Designing a nanobody against a cyanobacterial DUF5678 protein

This site on a DUF5678 domain-containing protein from Cyanobacteriota poses a mixed chemical problem. Aromatic and aliphatic side chains lie beside charged groups and exposed backbone, so a binder has to cover greasy surface without leaving polar atoms buried and unpaired.

Target sequence: MTETKTTRTVRRGRLFPEIQWSEEKKAEWRAQRKEIRQRCKVVFDRLQPELIKTHYNWYMAVEPDSGDYFIADDEEVVTKMAHEKHSHAKIHVFRINETGVCGTI

Starting nanobody (VHH): EVQLLESGGGEVQPGGSLRLSCAASGFTSNYFPGHWYRQAPGKQREWVSTINSKGDTRYAESVKGRFTISRDNAKNTLYLQMSSLRAEDTAVYYCARTYGYSPDDIVWGQGTLVTVKP

Predicted complex (target, then binder):
């Protein structure tokens, strides 16, 4: 019974593979996110050496076109702050720690 | 009007202990970071310790293991317990409080002198 389970995309409602992103579209999306993060990281790297002292484990949201940054102790709060000023902007959120990665140690 | 008042400074022998206090008035929230800085004669003011809204503590390498920052939210008071004091700890100690989400929204106390006599 491999045909039905192996190919969930062959169902009538899933006959449109274009509803699922192509490998090219996925690659474009990944590249866009990487580019946004890289631009935002310039701001984070500049501020992190001092902020890690006083705001360890807070979050920084960066808007890459303006270079604006926002900090808060809650990721949802900082995201809201950034979007209140930059509606619909693509932003990146860093955790204020040694690497900027939001995951735990 | 936000004001910070340090107390607890004085003279102490090497290896001794002191507890600094910093009472805040005019603040409506104690959820923002509290800090201690110090300035020795002829030197720039340096960061000593911070306690943030989540209770995380950070210390300058020169004081790790000897100083402990804490707070009493009910009294809106920040503390620095200093132990194993050394001559190089002689400085004016300043408390500071962030009072908003911008790191530039910071208030300084007037300072309290700690002298570690040889």

All structures and changes in binding described here are computed from modelled interfaces, and none is measured. Residues are numbered sequentially along each chain, without an antibody numbering scheme. Every mutation is in the binder and is made in the parent sequence, meaning the best design so far. A mutant is compared with that parent and is carried forward only where stated.

1. Does glycine in place of Pro103 affect how the nanobody binds? Prediction: It seems to, and binding weakens greatly. In the parent, this CDR3 proline rests against the target's Leu51 and Ile71, whereas the mutant cannot be placed reliably on the target. Glycine probably costs both a hydrophobic contact and some loop stiffness.

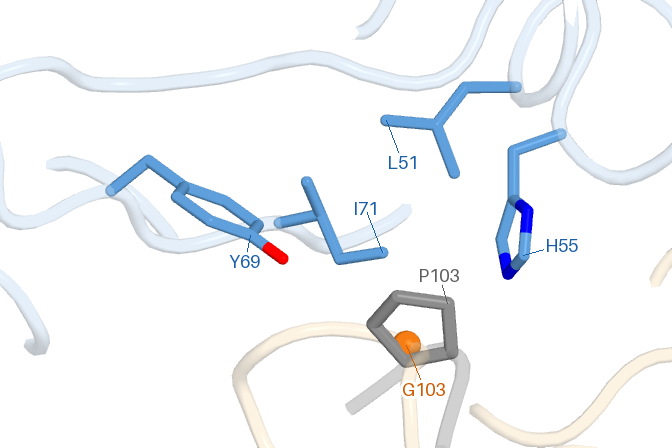
Glycine in place of Pro103, with the old side chain gray, the new residue orange, and target residues Leu51, His55, Tyr69 and Ile71 blue. Throughout, dashed lines are the polar contacts of just the one model drawn; a bond that most other predictions lack is treated as absent in the text.

2. Is there any binding benefit from phenylalanine in place of Asn52 together with valine in place of Ser53? Prediction: None, the pair is a serious liability. In the parent's CDR2, Asn52 hydrogen-bonds to the backbone of target Tyr56, and Ser53 to target Asp73. Neither new side chain can make such bonds, which may be why no dependable complex emerges. The two effects cannot be separated.

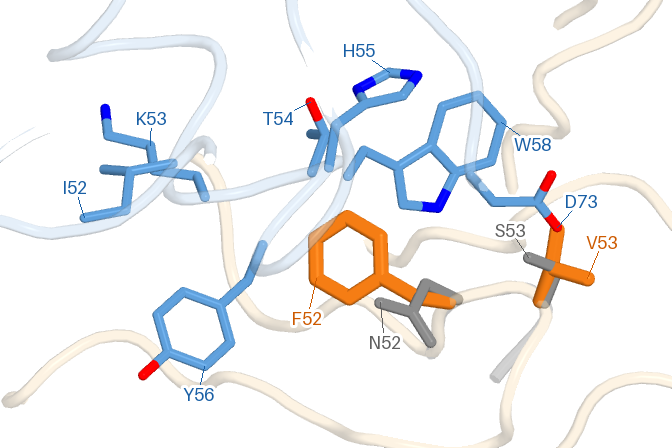
Phenylalanine and valine in place of Asn52 and Ser53, laid onto the parent's pose near target Tyr56, Trp58 and Asp73.

3. Suppose we put arginine in place of Tyr31 and threonine in place of Ser102. What happens to binding? Prediction: Binding increases greatly. Neither old residue has a steady contact with the target. Now Arg31 in CDR1 forms a salt bridge with target Asp73, and Thr102 in CDR3 grazes target Ile71. Pairing opposite charges is plausibly useful, but either mutation could account for the gain. This mutant becomes the parent sequence.

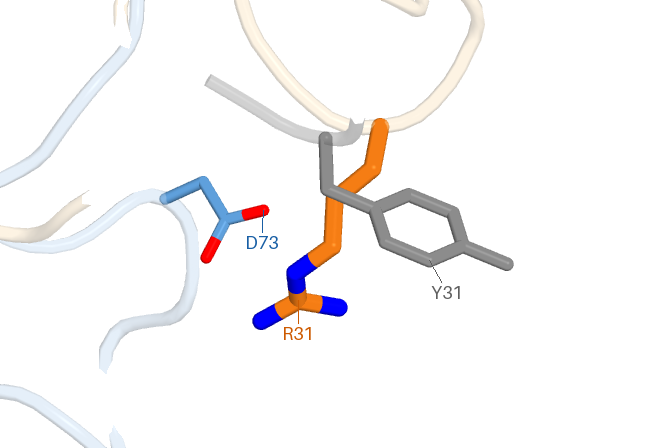
Arginine in place of Tyr31, beside target Asp73.

4. What does serine in place of Gly34 do to the interaction? Prediction: Nothing notable, the interaction holds. Neither residue makes a lasting contact with the target from this CDR1 position, and the small added side chain appears to be tolerated. The parent keeps Gly34.

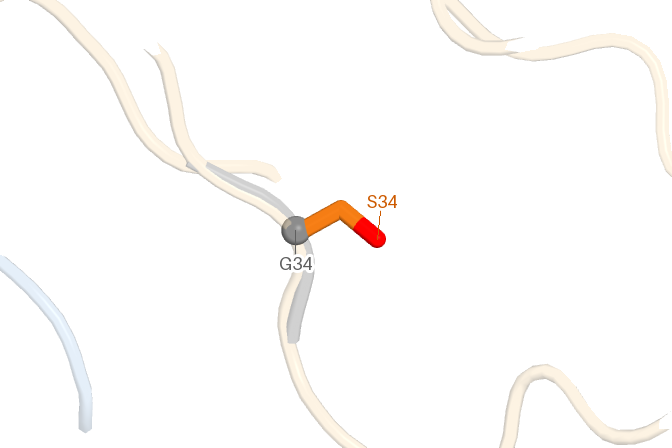
Serine in place of Gly34, with no target residue close enough to draw.

5. Would you expect leucine in place of Pro33, with alanine in place of Pro103, to help the binder engage? Prediction: No, they should hinder engagement severely. Pro33 in CDR1 lies against target Trp58, and Pro103 against target Leu51 and Ile71. Without them, no convincing binding arrangement is found. Both replacements are nonpolar, so shape or rigidity may matter, though neither can be blamed individually.

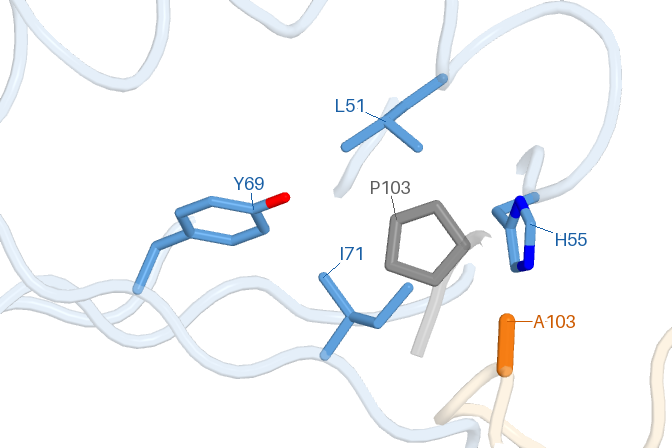
Alanine in place of Pro103, laid onto the parent's pose near target Leu51, His55, Tyr69 and Ile71.

6. Does tyrosine in place of Asp56 affect binding? Prediction: It seems to, and binding weakens. The binder's Asp56, in CDR2, leans on target Tyr56 and hydrogen-bonds to target Asn57, while the new tyrosine holds no steady contact. Binder residues Thr50 and Asn52 also lose their hydrogen bonds to the target backbone. Binder Arg58 trades packing against target Ile52 for a bond to its backbone, and binder Tyr101 gains contact with target Ile71, but these apparently do not make up for the disturbed polar network.

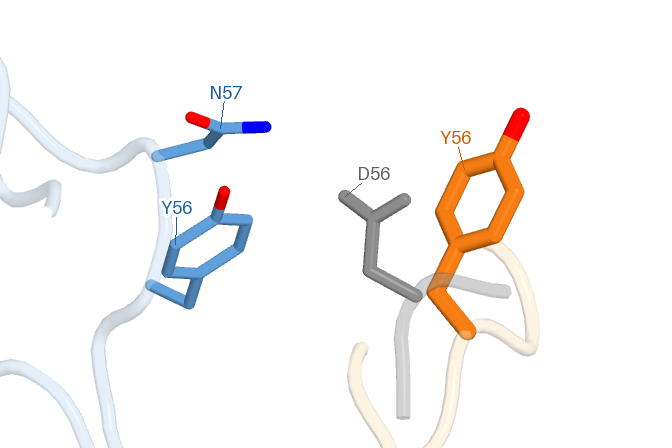
Tyrosine in place of the binder's Asp56, beside target Tyr56 and Asn57.

7. Is there any benefit from serine in place of Arg31? Prediction: No benefit, no harm. The salt bridge to target Asp73 gives way to a glancing contact, so that bridge seems dispensable. The gain in mutant 3 may therefore owe more to removing Tyr31 or adding Thr102. The parent keeps Arg31.

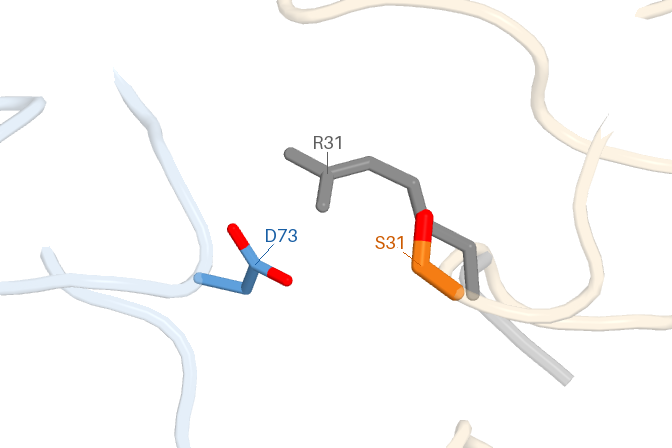
Serine in place of Arg31, beside target Asp73.

8. What happens to binding with threonine in place of Tyr101? Prediction: Binding decreases sharply. This CDR3 tyrosine spans the target's Trp58, Ala72, Val77 and Met81, of which threonine reaches only Met81. A short, branched side chain probably cannot cover so broad a hydrophobic patch.

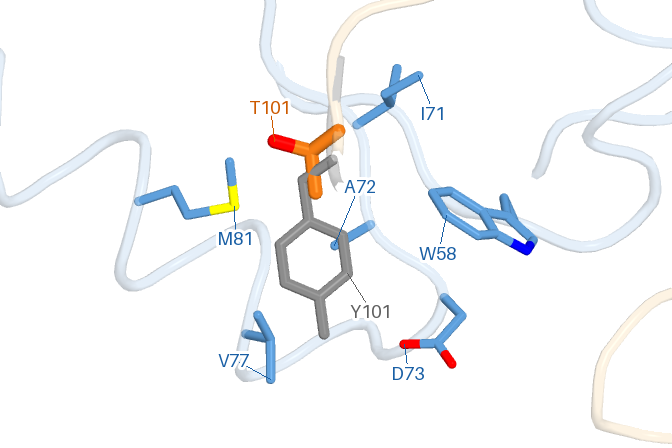
Threonine in place of Tyr101, among target Trp58, Ala72, Val77 and Met81.

9. What does glycine in place of Pro33 do to the interaction? Prediction: It loosens the interaction greatly. The parent's proline sits against target Trp58, while the mutant has no trustworthy placement. Proline offers a nonpolar ring to the indole and restrains the CDR1 backbone, and losing either property could explain the result.

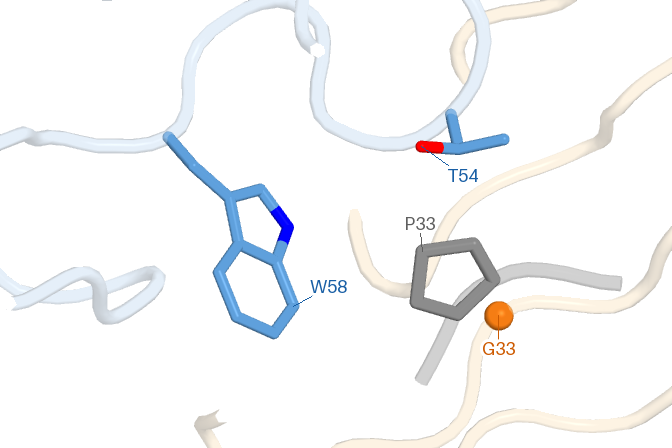
Glycine in place of Pro33, near target Thr54 and Trp58.

10. Would you expect tyrosine in place of Thr50, with aspartate in place of Tyr101, to help? Prediction: No, they should strongly hinder engagement. In the parent, Thr50 of CDR2 hydrogen-bonds to the backbone of target Lys53 and sits against target Thr54, while Tyr101 covers the hydrophobic patch. No reliable complex is obtained for the mutant. Added bulk at position 50, a charge facing nonpolar surface at 101, or both could be responsible.

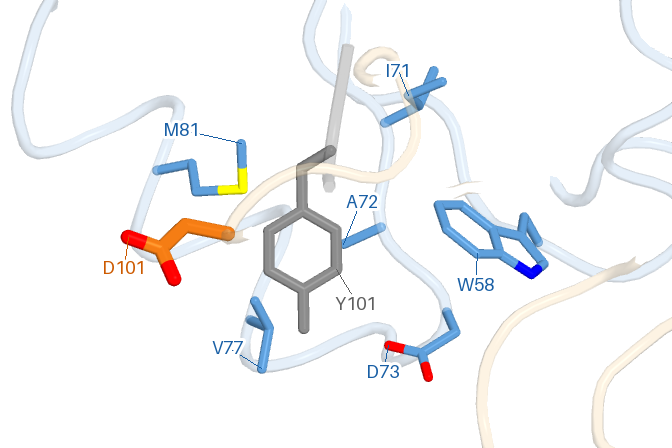
Aspartate in place of Tyr101, laid onto the parent's pose near target Trp58, Ala72, Val77 and Met81.

11. Does leucine in place of Gly100 affect binding? Prediction: It seems to, and binding weakens greatly. This CDR3 glycine only brushes target Trp58, yet the leucine mutant finds no well-defined position on the target. So slight a contact does not explain the loss. The loop may need glycine's small size or backbone freedom to position neighbouring Tyr101.

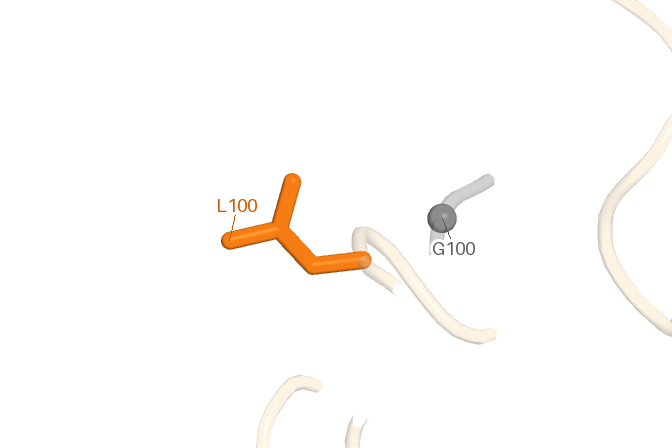
Leucine in place of Gly100, with no target residue close enough to draw.

12. Is there any binding benefit from glycine in place of Ser53? Prediction: Yes, a benefit is expected. Although Ser53 bonds to target Asp73 in the starting design, it has no steady target contact in the current parent, and glycine has none either. The contacts do not explain the gain, though glycine might let CDR2 turn more comfortably. This mutant becomes the parent sequence, adding Gly53 to Arg31 and Thr102.

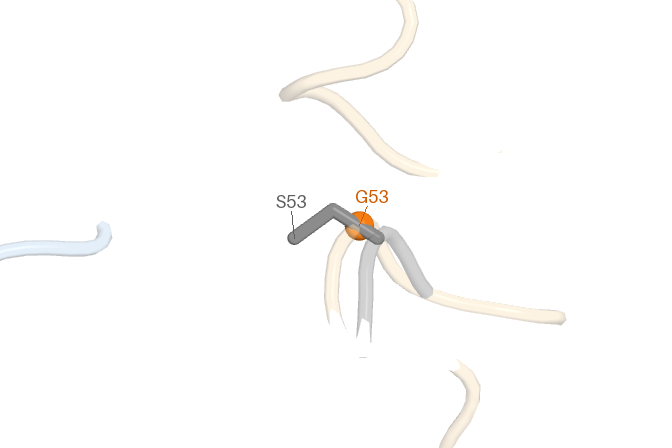
Glycine in place of Ser53, with no target residue close enough to draw.

13. Suppose we introduce asparagine in place of Phe32. What happens to binding? Prediction: Binding decreases. The CDR1 phenylalanine lies against target Trp58, whereas asparagine makes no persistent contact, and binder Arg31 also stops packing against target Asp73. A small amide is probably a poorer partner for the indole than an aromatic ring.

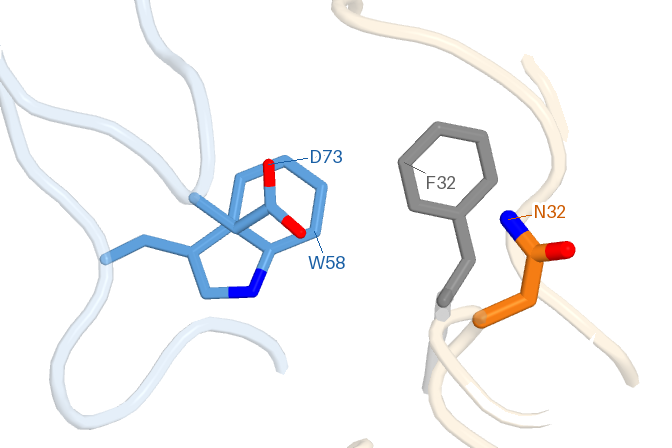
Asparagine in place of Phe32, near target Trp58 and Asp73.

14. What does phenylalanine in place of Tyr101 do to the interaction? Prediction: Nothing notable, the interaction holds. Phenylalanine keeps the contacts with target Trp58, Ala72 and Met81, losing only Val77. Set beside the threonine in mutant 8, this suggests that the ring does the work and the hydroxyl adds little. The parent keeps Tyr101.

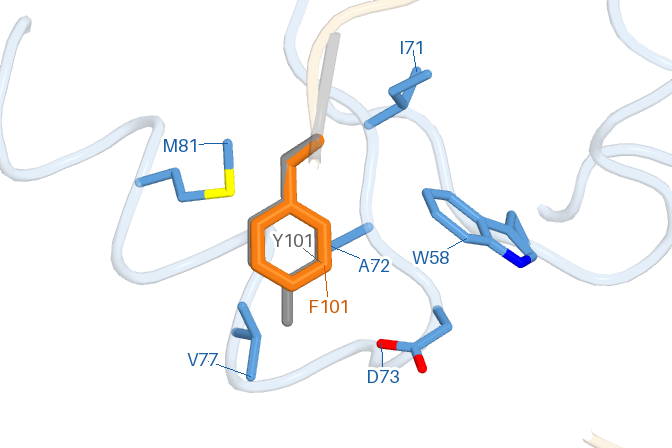
Phenylalanine in place of Tyr101, among target Trp58, Ala72, Val77 and Met81.

15. Would you expect phenylalanine in place of Arg31, with asparagine in place of Pro33, to help? Prediction: No, engagement should suffer badly. The parent's Arg31 packs and pairs with target Asp73, and Pro33 meets target Trp58, but how the mutant would sit is uncertain. Since position 31 tolerates serine and position 33 fares poorly with glycine, the lost proline is the likelier cause. An aromatic ring at 31 may also contribute.

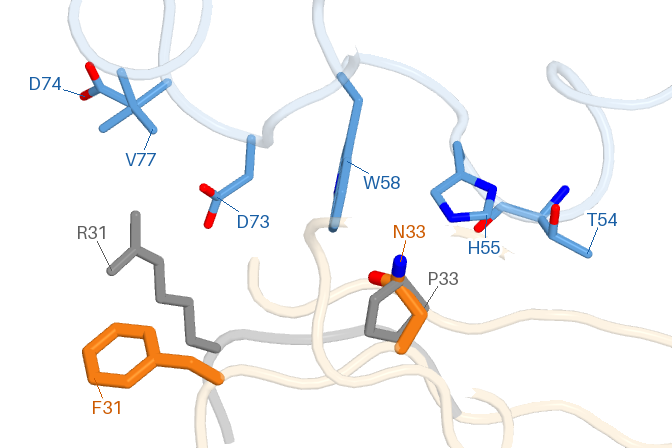
Phenylalanine and asparagine in place of Arg31 and Pro33, laid onto the parent's pose near target Thr54, Trp58 and Asp73.

16. Does tyrosine in place of Thr50, on its own, affect binding? Prediction: It seems to, and binding weakens greatly. Tyrosine touches target Thr54, His55 and Tyr56 and hydrogen-bonds to the Tyr56 backbone. However, threonine's bond to the backbone of target Lys53 disappears, and binder Tyr101 loses contact with target Val77. The larger residue may shift the fit, so touching more of the target need not help.

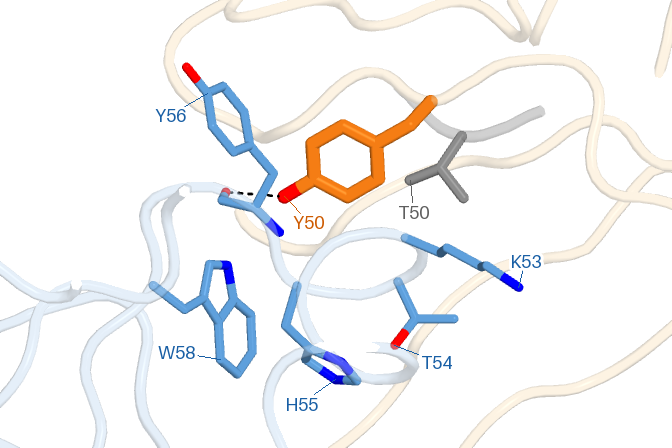
Tyrosine in place of Thr50, near target Lys53, Thr54, His55 and Tyr56.

17. Is there any benefit from alanine in place of Thr50? Prediction: None, it is a major liability. Alanine only skims target Lys53 and Thr54 and has no hydroxyl for the backbone hydrogen bond. Packing is also lost between binder Arg31 and target Asp73, and between binder Tyr101 and target Val77. With both a larger and a smaller residue faring poorly, threonine's particular size and hydrogen bond appear to matter.

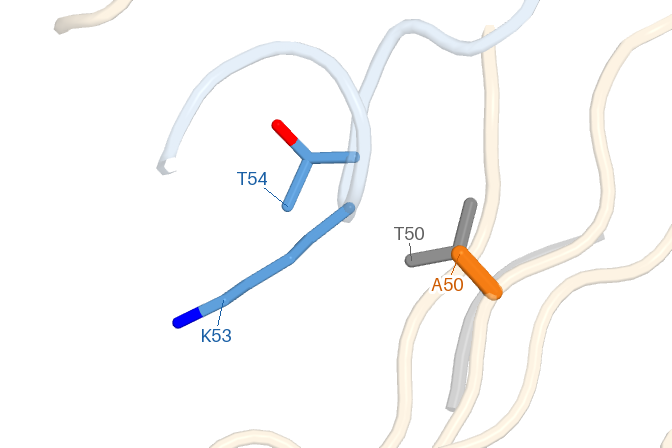
Alanine in place of Thr50, beside target Lys53 and Thr54.

18. What happens to binding with threonine in place of Pro33 and alanine in place of Tyr101? Prediction: Binding decreases steeply. Both parent residues contact target Trp58, with Tyr101 also covering target Ala72, Val77 and Met81, and the mutant yields no credible docked structure. The loss agrees with mutants 8 and 9, although each mutation's share is unknown.

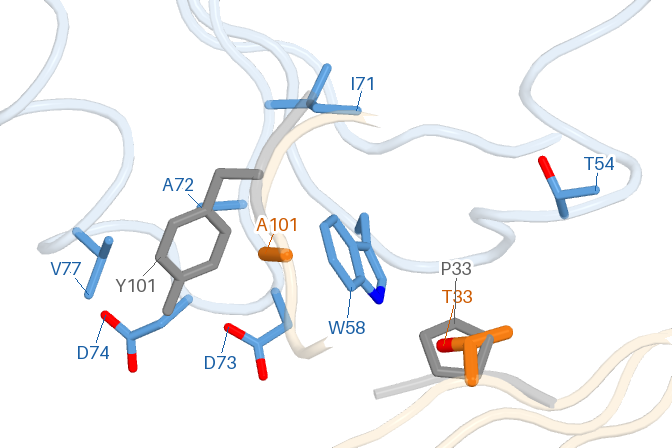
Threonine and alanine in place of Pro33 and Tyr101, laid onto the parent's pose near target Thr54, Trp58, Ala72 and Val77.

The best design overall is mutant 12, which carries arginine in place of Tyr31, glycine in place of Ser53 and threonine in place of Ser102. It is predicted to bind far better than the start, and its interface is modelled with moderate confidence.

Final sequence: EVQLLESGGGEVQPGGSLRLSCAASGFTSNRFPGHWYRQAPGKQREWVSTINGKGDTRYAESVKGRFTISRDNAKNTLYLQMSSLRAEDTAVYYCARTYGYTPDDIVWGQGTLVTVKP

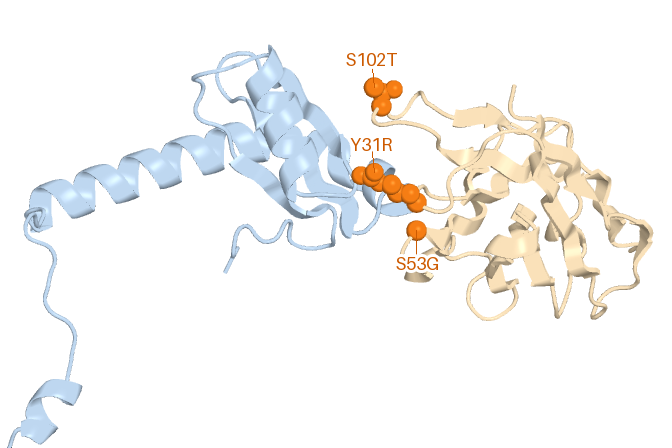
The whole final complex, with the target pale blue, the binder pale orange and the side chains that differ from the start as orange spheres.

What does this target want from a binder? The predictions favor rings over its hydrophobic surface. The binder's Phe32, Pro33 and Tyr101 gather around target Trp58, with either tyrosine or phenylalanine at 101 reaching target Ala72 and Met81. Binder Pro103 covers target Leu51 and Ile71.

Along the target's polar stretch from Lys53 to Asn57, the predictions favor compact hydrogen-bonding side chains: Thr50, Asp56 and probably Asn52, which is changed only in a double mutant. Glycine is preferred to serine at binder position 53 and to leucine at 100, perhaps for loop shape. Arginine and serine do about equally well at 31 in designs carrying Thr102. The binder's His35, Trp47 and Arg58 also touch the target, the last through contacts that include a salt bridge to Glu98, but their importance is untested.

The predictions argue against replacing either interface proline, exchanging the aromatic rings at 32 and 101 for small polar groups, trimming Thr50 to alanine, or adding bulk at binder positions 50, 56 and 100.